The starting design is an 89-residue minibinder that lays its second and third helices against a bacterial phosphoglycolate phosphatase from Micromonosporaceae. Every structure and binding outcome here is a computer prediction, not a measurement.

Target: MVYDSQIAYSTIVFDFDGTLVDSAEIKKTAFMTALGAGVSVDPQECEKAYATHGTVNRTGLLALSFADIRGRPPEPAEHQALVDAYTAYFRRHMDEVVVFPGLPEFAARFADRRLMISSNAPRTEIVELCDKLSLSGYLSRIYGYPVSKEAALREILADYALDPAGLLYVGDRYEDGLVAEKVGVPFRRLDPGFHSTSASIVRSLGELADAIDRSAAGN

Starting design: VRGLEEFVARVIREYGPRAPLMGLEELKRVVRVLDREADEATERAEREAGEDEELQRALAGVKLIVMRIMQKLFTLVEEKAREEARRAQ

In silico complex, binder last:
Amino acid sequence: MVYDSQIAYSTIVFDFDGTLVDSAEIKKTAFMTALGAGVSVDPQECEKAYATHGTVNRTGLLALSFADIRGRPPEPAEHQALVDAYTAYFRRHMDEVVVFPGLPEFAARFADRRLMISSNAPRTEIVELCDKLSLSGYLSRIYGYPVSKEAALREILADYALDPAGLLYVGDRYEDGLVAEKVGVPFRRLDPGFHSTSASIVRSLGELADAIDRSAAGN
Amino acid sequence: VRGLEEFVARVIREYGPRAPLMGLEELKRVVRVLDREADEATERAEREAGEDEELQRALAGVKLIVMRIMQKLFTLVEEKAREEARRAQ
Repeated sequence: MVYDSQIAYSTIVFDFDGTLVDSAEIKKTAFMTALGAGVSVDPQECEKAYATHGTVNRTGLLALSFADIRGRPPEPAEHQALVDAYTAYFRRHMDEVVVFPGLPEFAARFADRRLMISSNAPRTEIVELCDKLSLSGYLSRIYGYPVSKEAALREILADYALDPAGLLYVGDRYEDGLVAEKVGVPFRRLDPGFHSTSASIVRSLGELADAIDRSAAGN
Repeated sequence: VRGLEEFVARVIREYGPRAPLMGLEELKRVVRVLDREADEATERAEREAGEDEELQRALAGVKLIVMRIMQKLFTLVEEKAREEARRAQ
């Protein structure tokens, strides 16, 4: 049986950072604080490391930056100490995370859909942020580290017995599309920072909603 | 570990100078393949290392290098996509 192009998305799964919230400034400051306390007192050296590795999750970013500065990989305890310092800073400053607009309107428009999160960030941070930002009521499930995006999507497909075409993954980066492709689910890029809207990239939840309605109409 | 080190060496040799010169669609095709190969090579290396602490330490170092290489490639795809979209304005 070929995919039925008339199947609406019953389930929509969002990446978190860069898609639903903007945490970039707080994450950079968390990195600079952790590295400055544990690796190098030279802010310019830390800035270079961030510029080199800063598109990554905290675990990789901190380990690679340590290696660049110290000339060796960190020992497990050294790496964990950096992750803990980063995490402690981020958790103290969670209230500075900016929510991109539109989720209440999106949820109302698609009230018959399951809305979920799958992110590489620690699940406990995502849950706390959603509580603080009043997003929890819109979400059926929240996935985060240690559960990978791929594993989360596969679990959702199995738990709800979904046709893969019925699960839409939404993220702000190219590699999110590679994850969706590996699992075999549709992907839509939501990138508020992209310079223009296109057939494959929307810049807001409102534009995403319009794109979803076009897909449900069979177009 | 050795298989993952060989993967790293091959990617750097074959794509280090070439990737910045590729068009967007060719780069996407290459990156898609490399992403799958990186996953496969990492899984093999993890199985080979097992519970051997010395091998696990060596593997952790190579995994960081793999992560850096793949992230540079993802970033390059993003940069080329933005450049292409700007030209369309």

The binder's helix 2 runs along target Tyr174, Leu178, Glu181 and Lys182. Helix 3 stretches from target His53 and Leu64, past Tyr174, to Arg189 and Phe194. Each mutant is made from, and compared with, the best design so far, called the template.

What happens with A85N and Q89Y? Ala85, in helix 3, has no lasting contact, and the terminal Gln89 grazes target His195.

Result: Computed binding holds about level, and the template stays. Asn85 meets target Phe194 and hydrogen-bonds to Ser196, which Tyr89 brushes, but these peripheral contacts seem to add little.

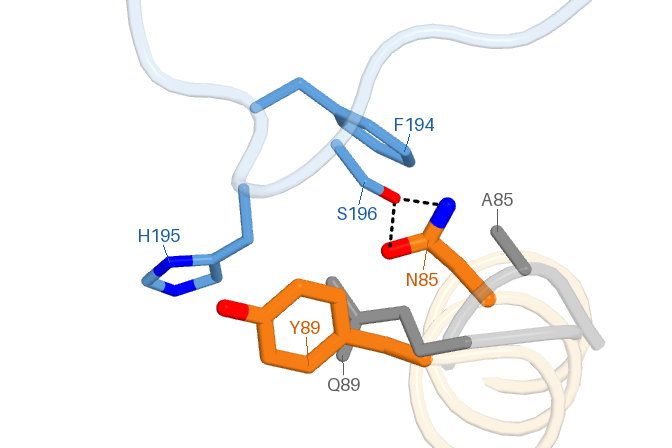
A85N and Q89Y near target Phe194, His195 and Ser196, with old side chains gray, new ones orange and target residues blue. Only one of the repeated predictions is pictured each time, with dashes for its possible hydrogen bonds; the discussion ignores those that don't recur across predictions.

How do D35V, L64R and A85G fare? Asp35 rests on target Leu178 and pairs with Lys182, binder Leu64 touches target Ala63, and Ala85 is free.

Result: Computed binding goes down sharply, leaving no reliable placement. Losing the salt bridge may contribute, though any of the replacements could be responsible.

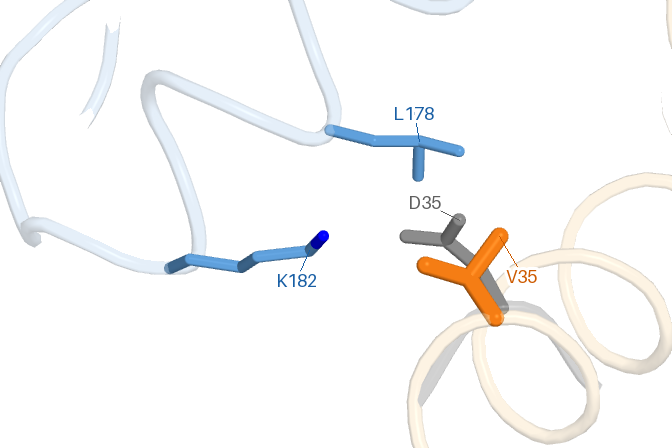
D35V beside target Leu178 and Lys182, overlaid on the template's pose.

What about R82D with R86S? Arg82 lies on target Phe194, near the like charge of Arg189, while Arg86 has no regular partner.

Result: Computed binding goes down. Asp82 forms a salt bridge with target Arg189 and Ser86 skims Phe194 and His195, but binder Asp35 loses its contacts. The new charge pair may not repay that loss.

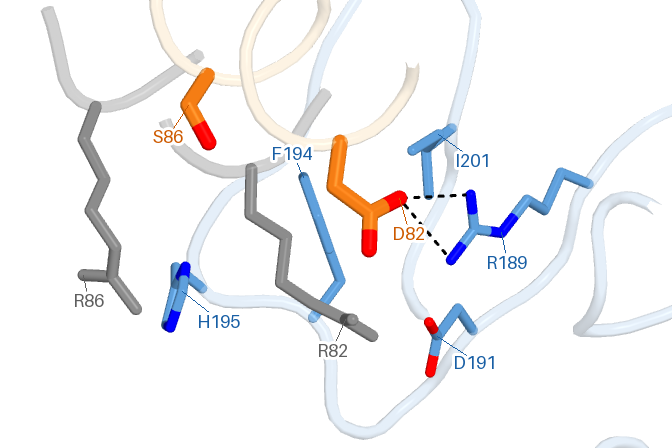
R82D and R86S near target Arg189, Asp191 and Phe194.

What follows from F74Y and E78D, midway along helix 3? Phe74 lies against target Tyr174, Glu175 and Leu178. Glu78 hydrogen-bonds to the Tyr174 backbone and pairs with Arg189, but sits near negative Glu175.

Result: Computed binding goes up, and this mutant becomes the template. Tyr74 stays on target Glu175 and Leu178, and binder Val31 gains contact with Tyr174. The shorter Asp78 keeps the hydrogen bond and salt bridge without crowding Glu175, plausibly easing repulsion.

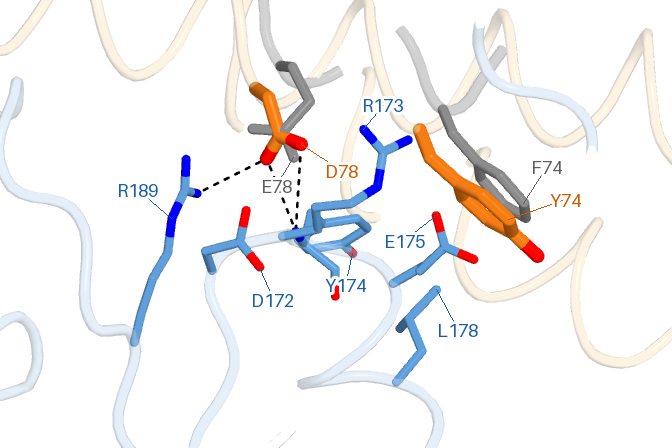
F74Y and E78D among target Tyr174, Glu175, Leu178 and Arg189.

How does the template respond to K28M, L64V and R68E? Lys28 touches target Tyr174 and makes a backbone hydrogen bond with it. Binder Leu64 only skims the target, and Arg68 lies against target His53 and Leu64.

Result: Computed binding goes up, and all three replacements carry forward. Met28 keeps the old contacts, and Val64 meets target Leu64. Glu68 hydrogen-bonds to target His53 and touches Val56, while binder Lys72 bonds to the backbone of target Thr52. These polar links may anchor this end of helix 3.

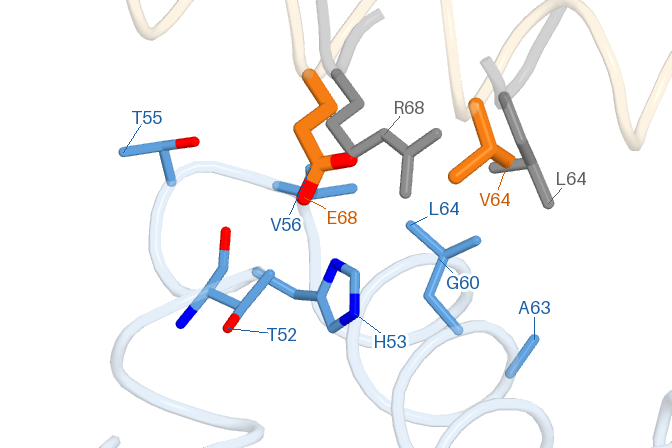
R68E and L64V near target Thr52, His53, Val56 and Leu64.

Where do D35E, E68N and Q89R lead? Asp35 contacts target Leu178 and Lys182, Glu68 holds His53 and Val56, and Gln89 now rests on Ser196.

Result: Computed binding goes far down, and the mutant cannot be placed with confidence. Disturbing polar contacts on both helices at once may explain it.

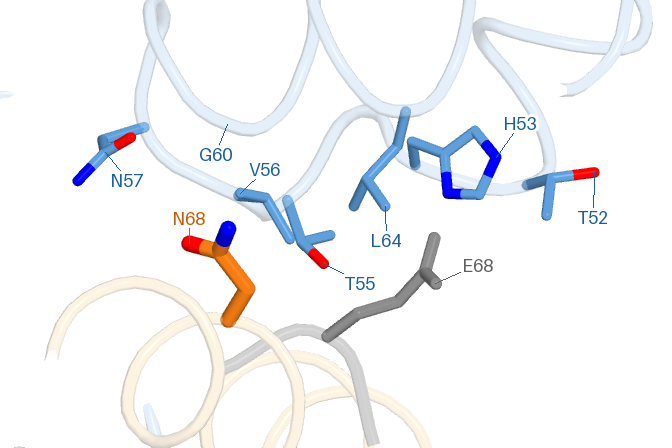
E68N near target His53 and Val56.

What if E68N comes with Q71M and Y74F? Glu68 bonds to target His53, Gln71 touches Thr55 and hydrogen-bonds to Arg173 and Glu175, and Tyr74 leans on Glu175.

Result: Computed binding goes down steeply. Asn68 touches target Val56 and Leu64, Met71 touches Thr55 and Glu175, and Phe74 spreads over Tyr174, Glu175 and Leu178. That packing apparently cannot replace the hydrogen bonds lost at 68 and 71.

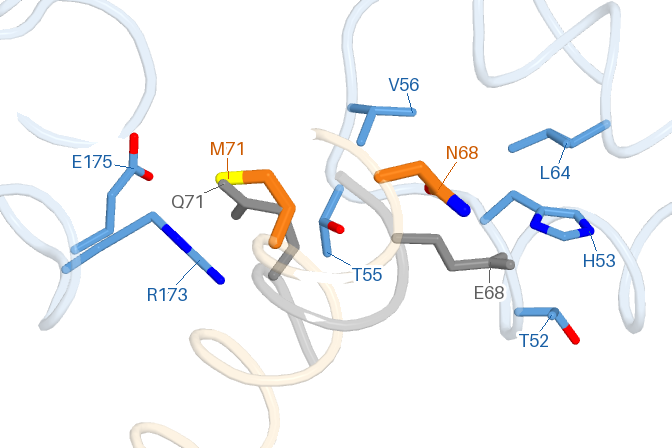
E68N and Q71M near target His53, Thr55, Arg173 and Glu175.

What do E68L and D78E do? Glu68 holds target His53 and Val56. In this template, Asp78 pairs with target Arg173 and bonds to the Tyr174 backbone.

Result: The binder shifts, and computed binding goes down a long way. Leu68 settles on target Ala63, Leu64 and Pro73, while Glu78 pairs with Arg189 and again approaches Glu175. The missing His53 bond and renewed repulsion are both plausible causes.

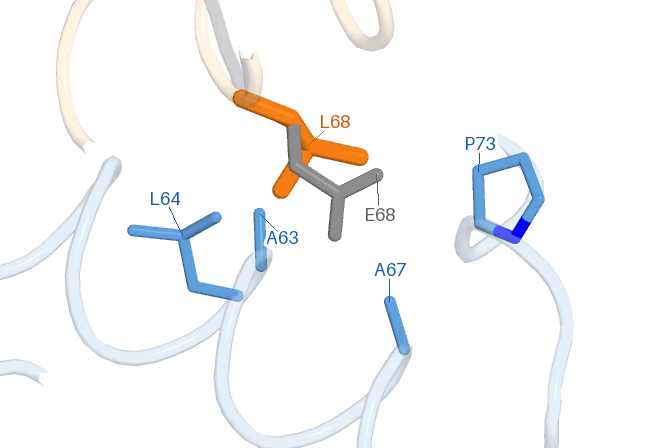
E68L near target Ala63, Leu64 and Pro73, with the template overlaid on the mutant's pose.

And R32G with E68Q? Arg32 rests on target Leu178 and pairs with Glu181, while Glu68 bonds to His53.

Result: Computed binding goes down heavily, with no dependable pose. Glycine removes a salt bridge and may loosen helix 2, and glutamine keeps glutamate's length but lacks its charge. Either could matter.

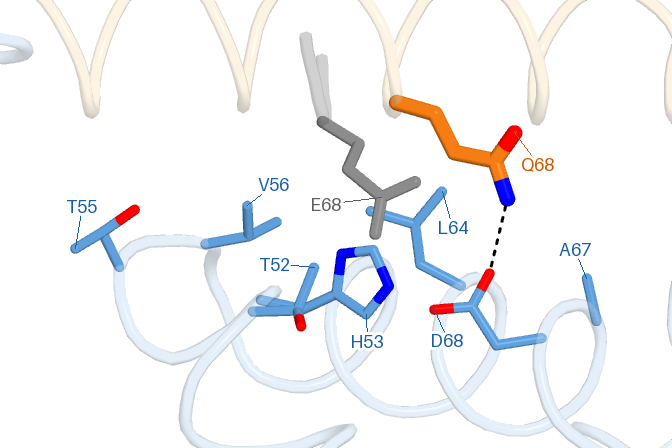
E68Q near target His53 and Val56.

What comes of M28K, V33S and M67N? Met28 sits on target Tyr174, Val33 has no persistent contact, and Met67 lies against target Val56 and Asn57.

Result: Computed binding goes up, making this the template. The restored Lys28 keeps the Tyr174 contacts, Ser33 stays clear, and Asn67 only grazes its neighbors. Binder Arg32 regains packing against target Glu181, but the contacts do not clearly explain the gain.

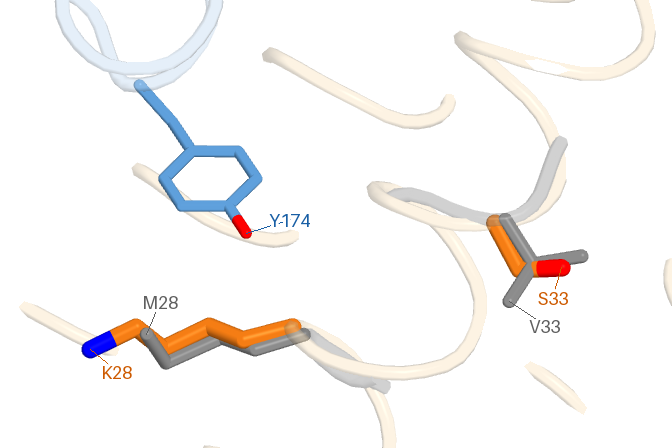
M28K and V33S, shown with target Tyr174.

How about R32W, Y74F and D78N? Arg32 pairs with target Glu181, Tyr74 covers Glu175 and Leu178, and Asp78 holds Arg173 and the Tyr174 backbone.

Result: Computed binding goes far down, and no trustworthy pose emerges. Neither tryptophan nor asparagine can form a salt bridge, a likely part of the cost.

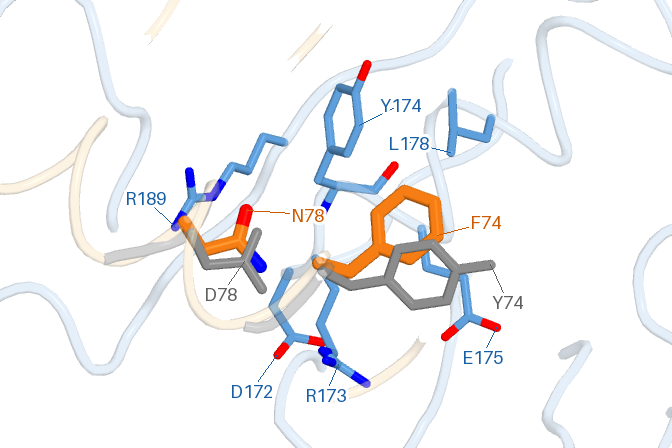
D78N and Y74F near target Arg173, Tyr174 and Glu175, overlaid on the template's pose.

What is the effect of V64H, Y74N and V77M? Val64 touches target Leu64, Tyr74 covers Glu175 and Leu178, and Val77 meets Tyr174.

Result: Computed binding goes down sharply, and the binder's position becomes uncertain. Losing the ring at 74 while enlarging both valines may spoil the fit.

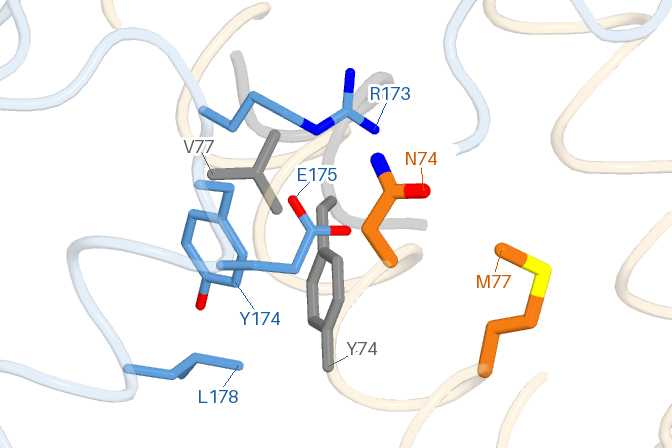
Y74N and V77M near target Tyr174, Glu175 and Leu178.

What happens under R32K and A85I? Arg32 lies against target Leu178 and Glu181, pairing with the latter, and Ala85 now touches Phe194.

Result: Computed binding goes down. Lys32 keeps the salt bridge but no longer packs against target Glu181, while Ile85 touches Phe194 and Ser198. Arginine's broader tip may fit better, or isoleucine may be too bulky.

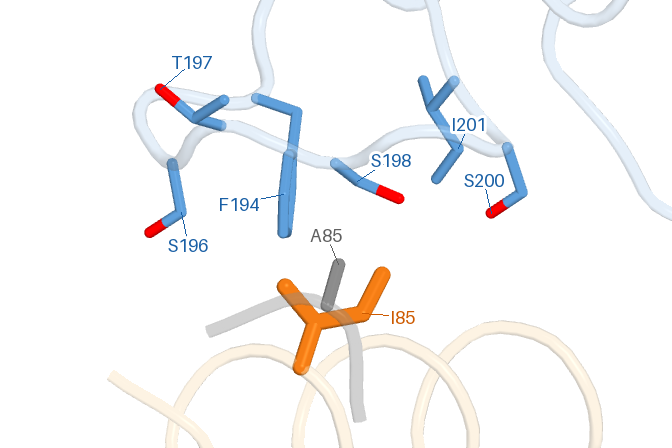
A85I near target Phe194 and Ser198.

How do D39E and Y74I turn out? Asp39 pairs with target Lys182, and Tyr74 rests on Glu175 and Leu178.

Result: Computed binding goes down greatly as the binder moves. Glu39 keeps the salt bridge, and Ile74 touches target Tyr174 and Glu175, but both position 74 and binder Asp35 leave Leu178. Uncovering that leucine may be costly.

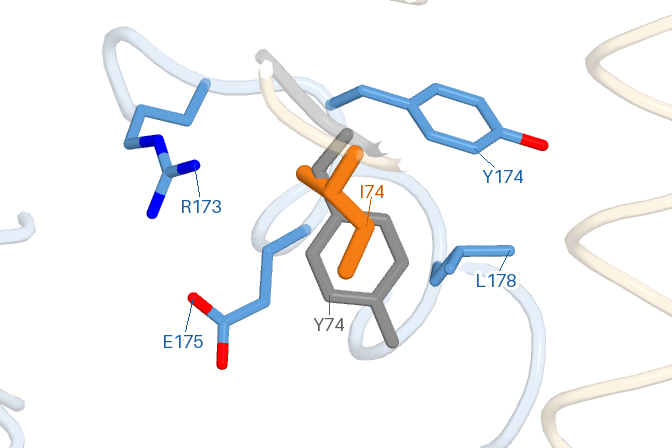
Y74I beside target Tyr174, Glu175 and Leu178.

What about D35A and E68D? Asp35 holds target Leu178 and Lys182, and Glu68 reaches His53 and Val56.

Result: Computed binding goes down steeply, and the pose changes. Ala35 touches target Tyr174 and Leu178 but cannot pair with Lys182. Asp68 finds no stable partner, perhaps because it is too short.

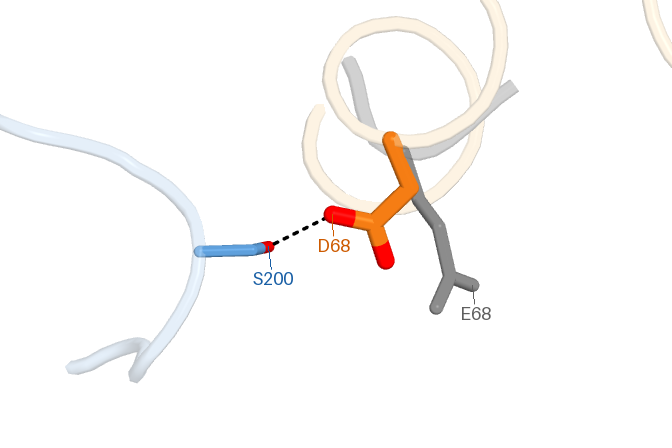
E68D and target Ser200, with the template overlaid on the mutant's pose.

Where do D39Q, Q71Y and R86V take the design? Asp39 pairs with target Lys182, Gln71 touches Thr55 and bonds to Arg173 and Glu175, and Arg86 brushes Phe194 and Ser196.

Result: Computed binding goes far down, without a credible pose. Gln39 lacks the charge for a salt bridge, and a tyrosine ring may not fit Gln71's polar niche.

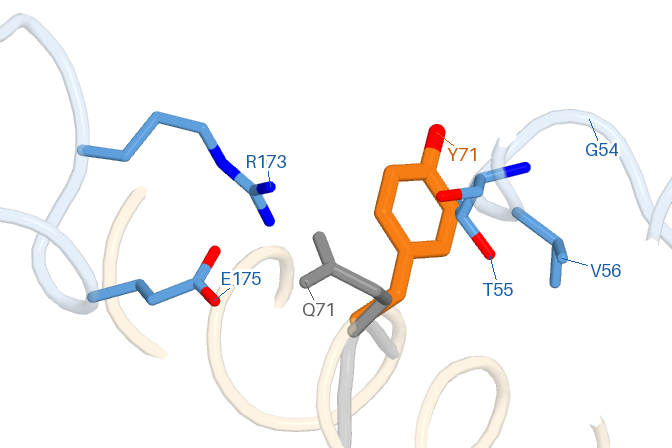
Q71Y near target Thr55, Arg173 and Glu175, overlaid on the template's pose.

The best design is the template reached with M28K, V33S and M67N. Its modelled interface is confident, and its computed binding is far above the start's, from which it differs by V33S, L64V, M67N, R68E, F74Y and E78D.

Final design: VRGLEEFVARVIREYGPRAPLMGLEELKRVVRSLDREADEATERAEREAGEDEELQRALAGVKVIVNEIMQKLYTLVDEKAREEARRAQ

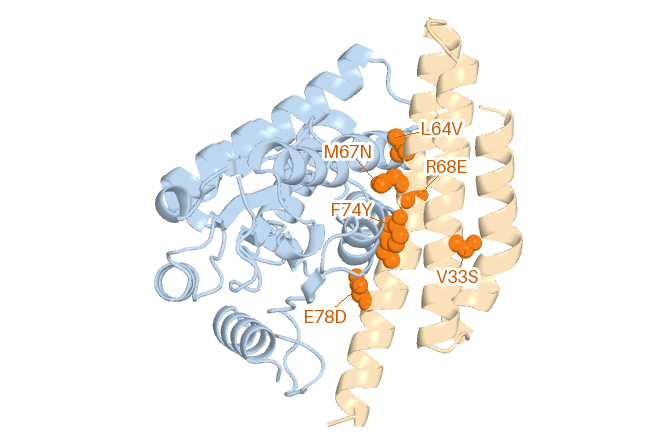
The final complex, with the target pale blue, the binder pale orange and side chains that differ from the start as orange spheres.

Because replacements always come in groups, preferences at single positions are inferences. On helix 2, the predictions favor Arg32 opposite target Glu181, and acids at 35 and 39 opposite Lys182. They favor surrounding target Tyr174 with binder Lys28, Val31 and Val77, and covering Leu178 with an aromatic ring at 74, preferably tyrosine.

On helix 3, they favor Glu68 for target His53, Gln71 for hydrogen bonds to Arg173 and Glu175, and a short acid at 78 for Arg173 and the Tyr174 backbone. They weigh against removing these salt bridges, trading hydrogen bonds for hydrophobic bulk, or bringing a longer acid near target Glu175. Extra contacts from the binder's C-terminal end bring no predicted gain in these mutants.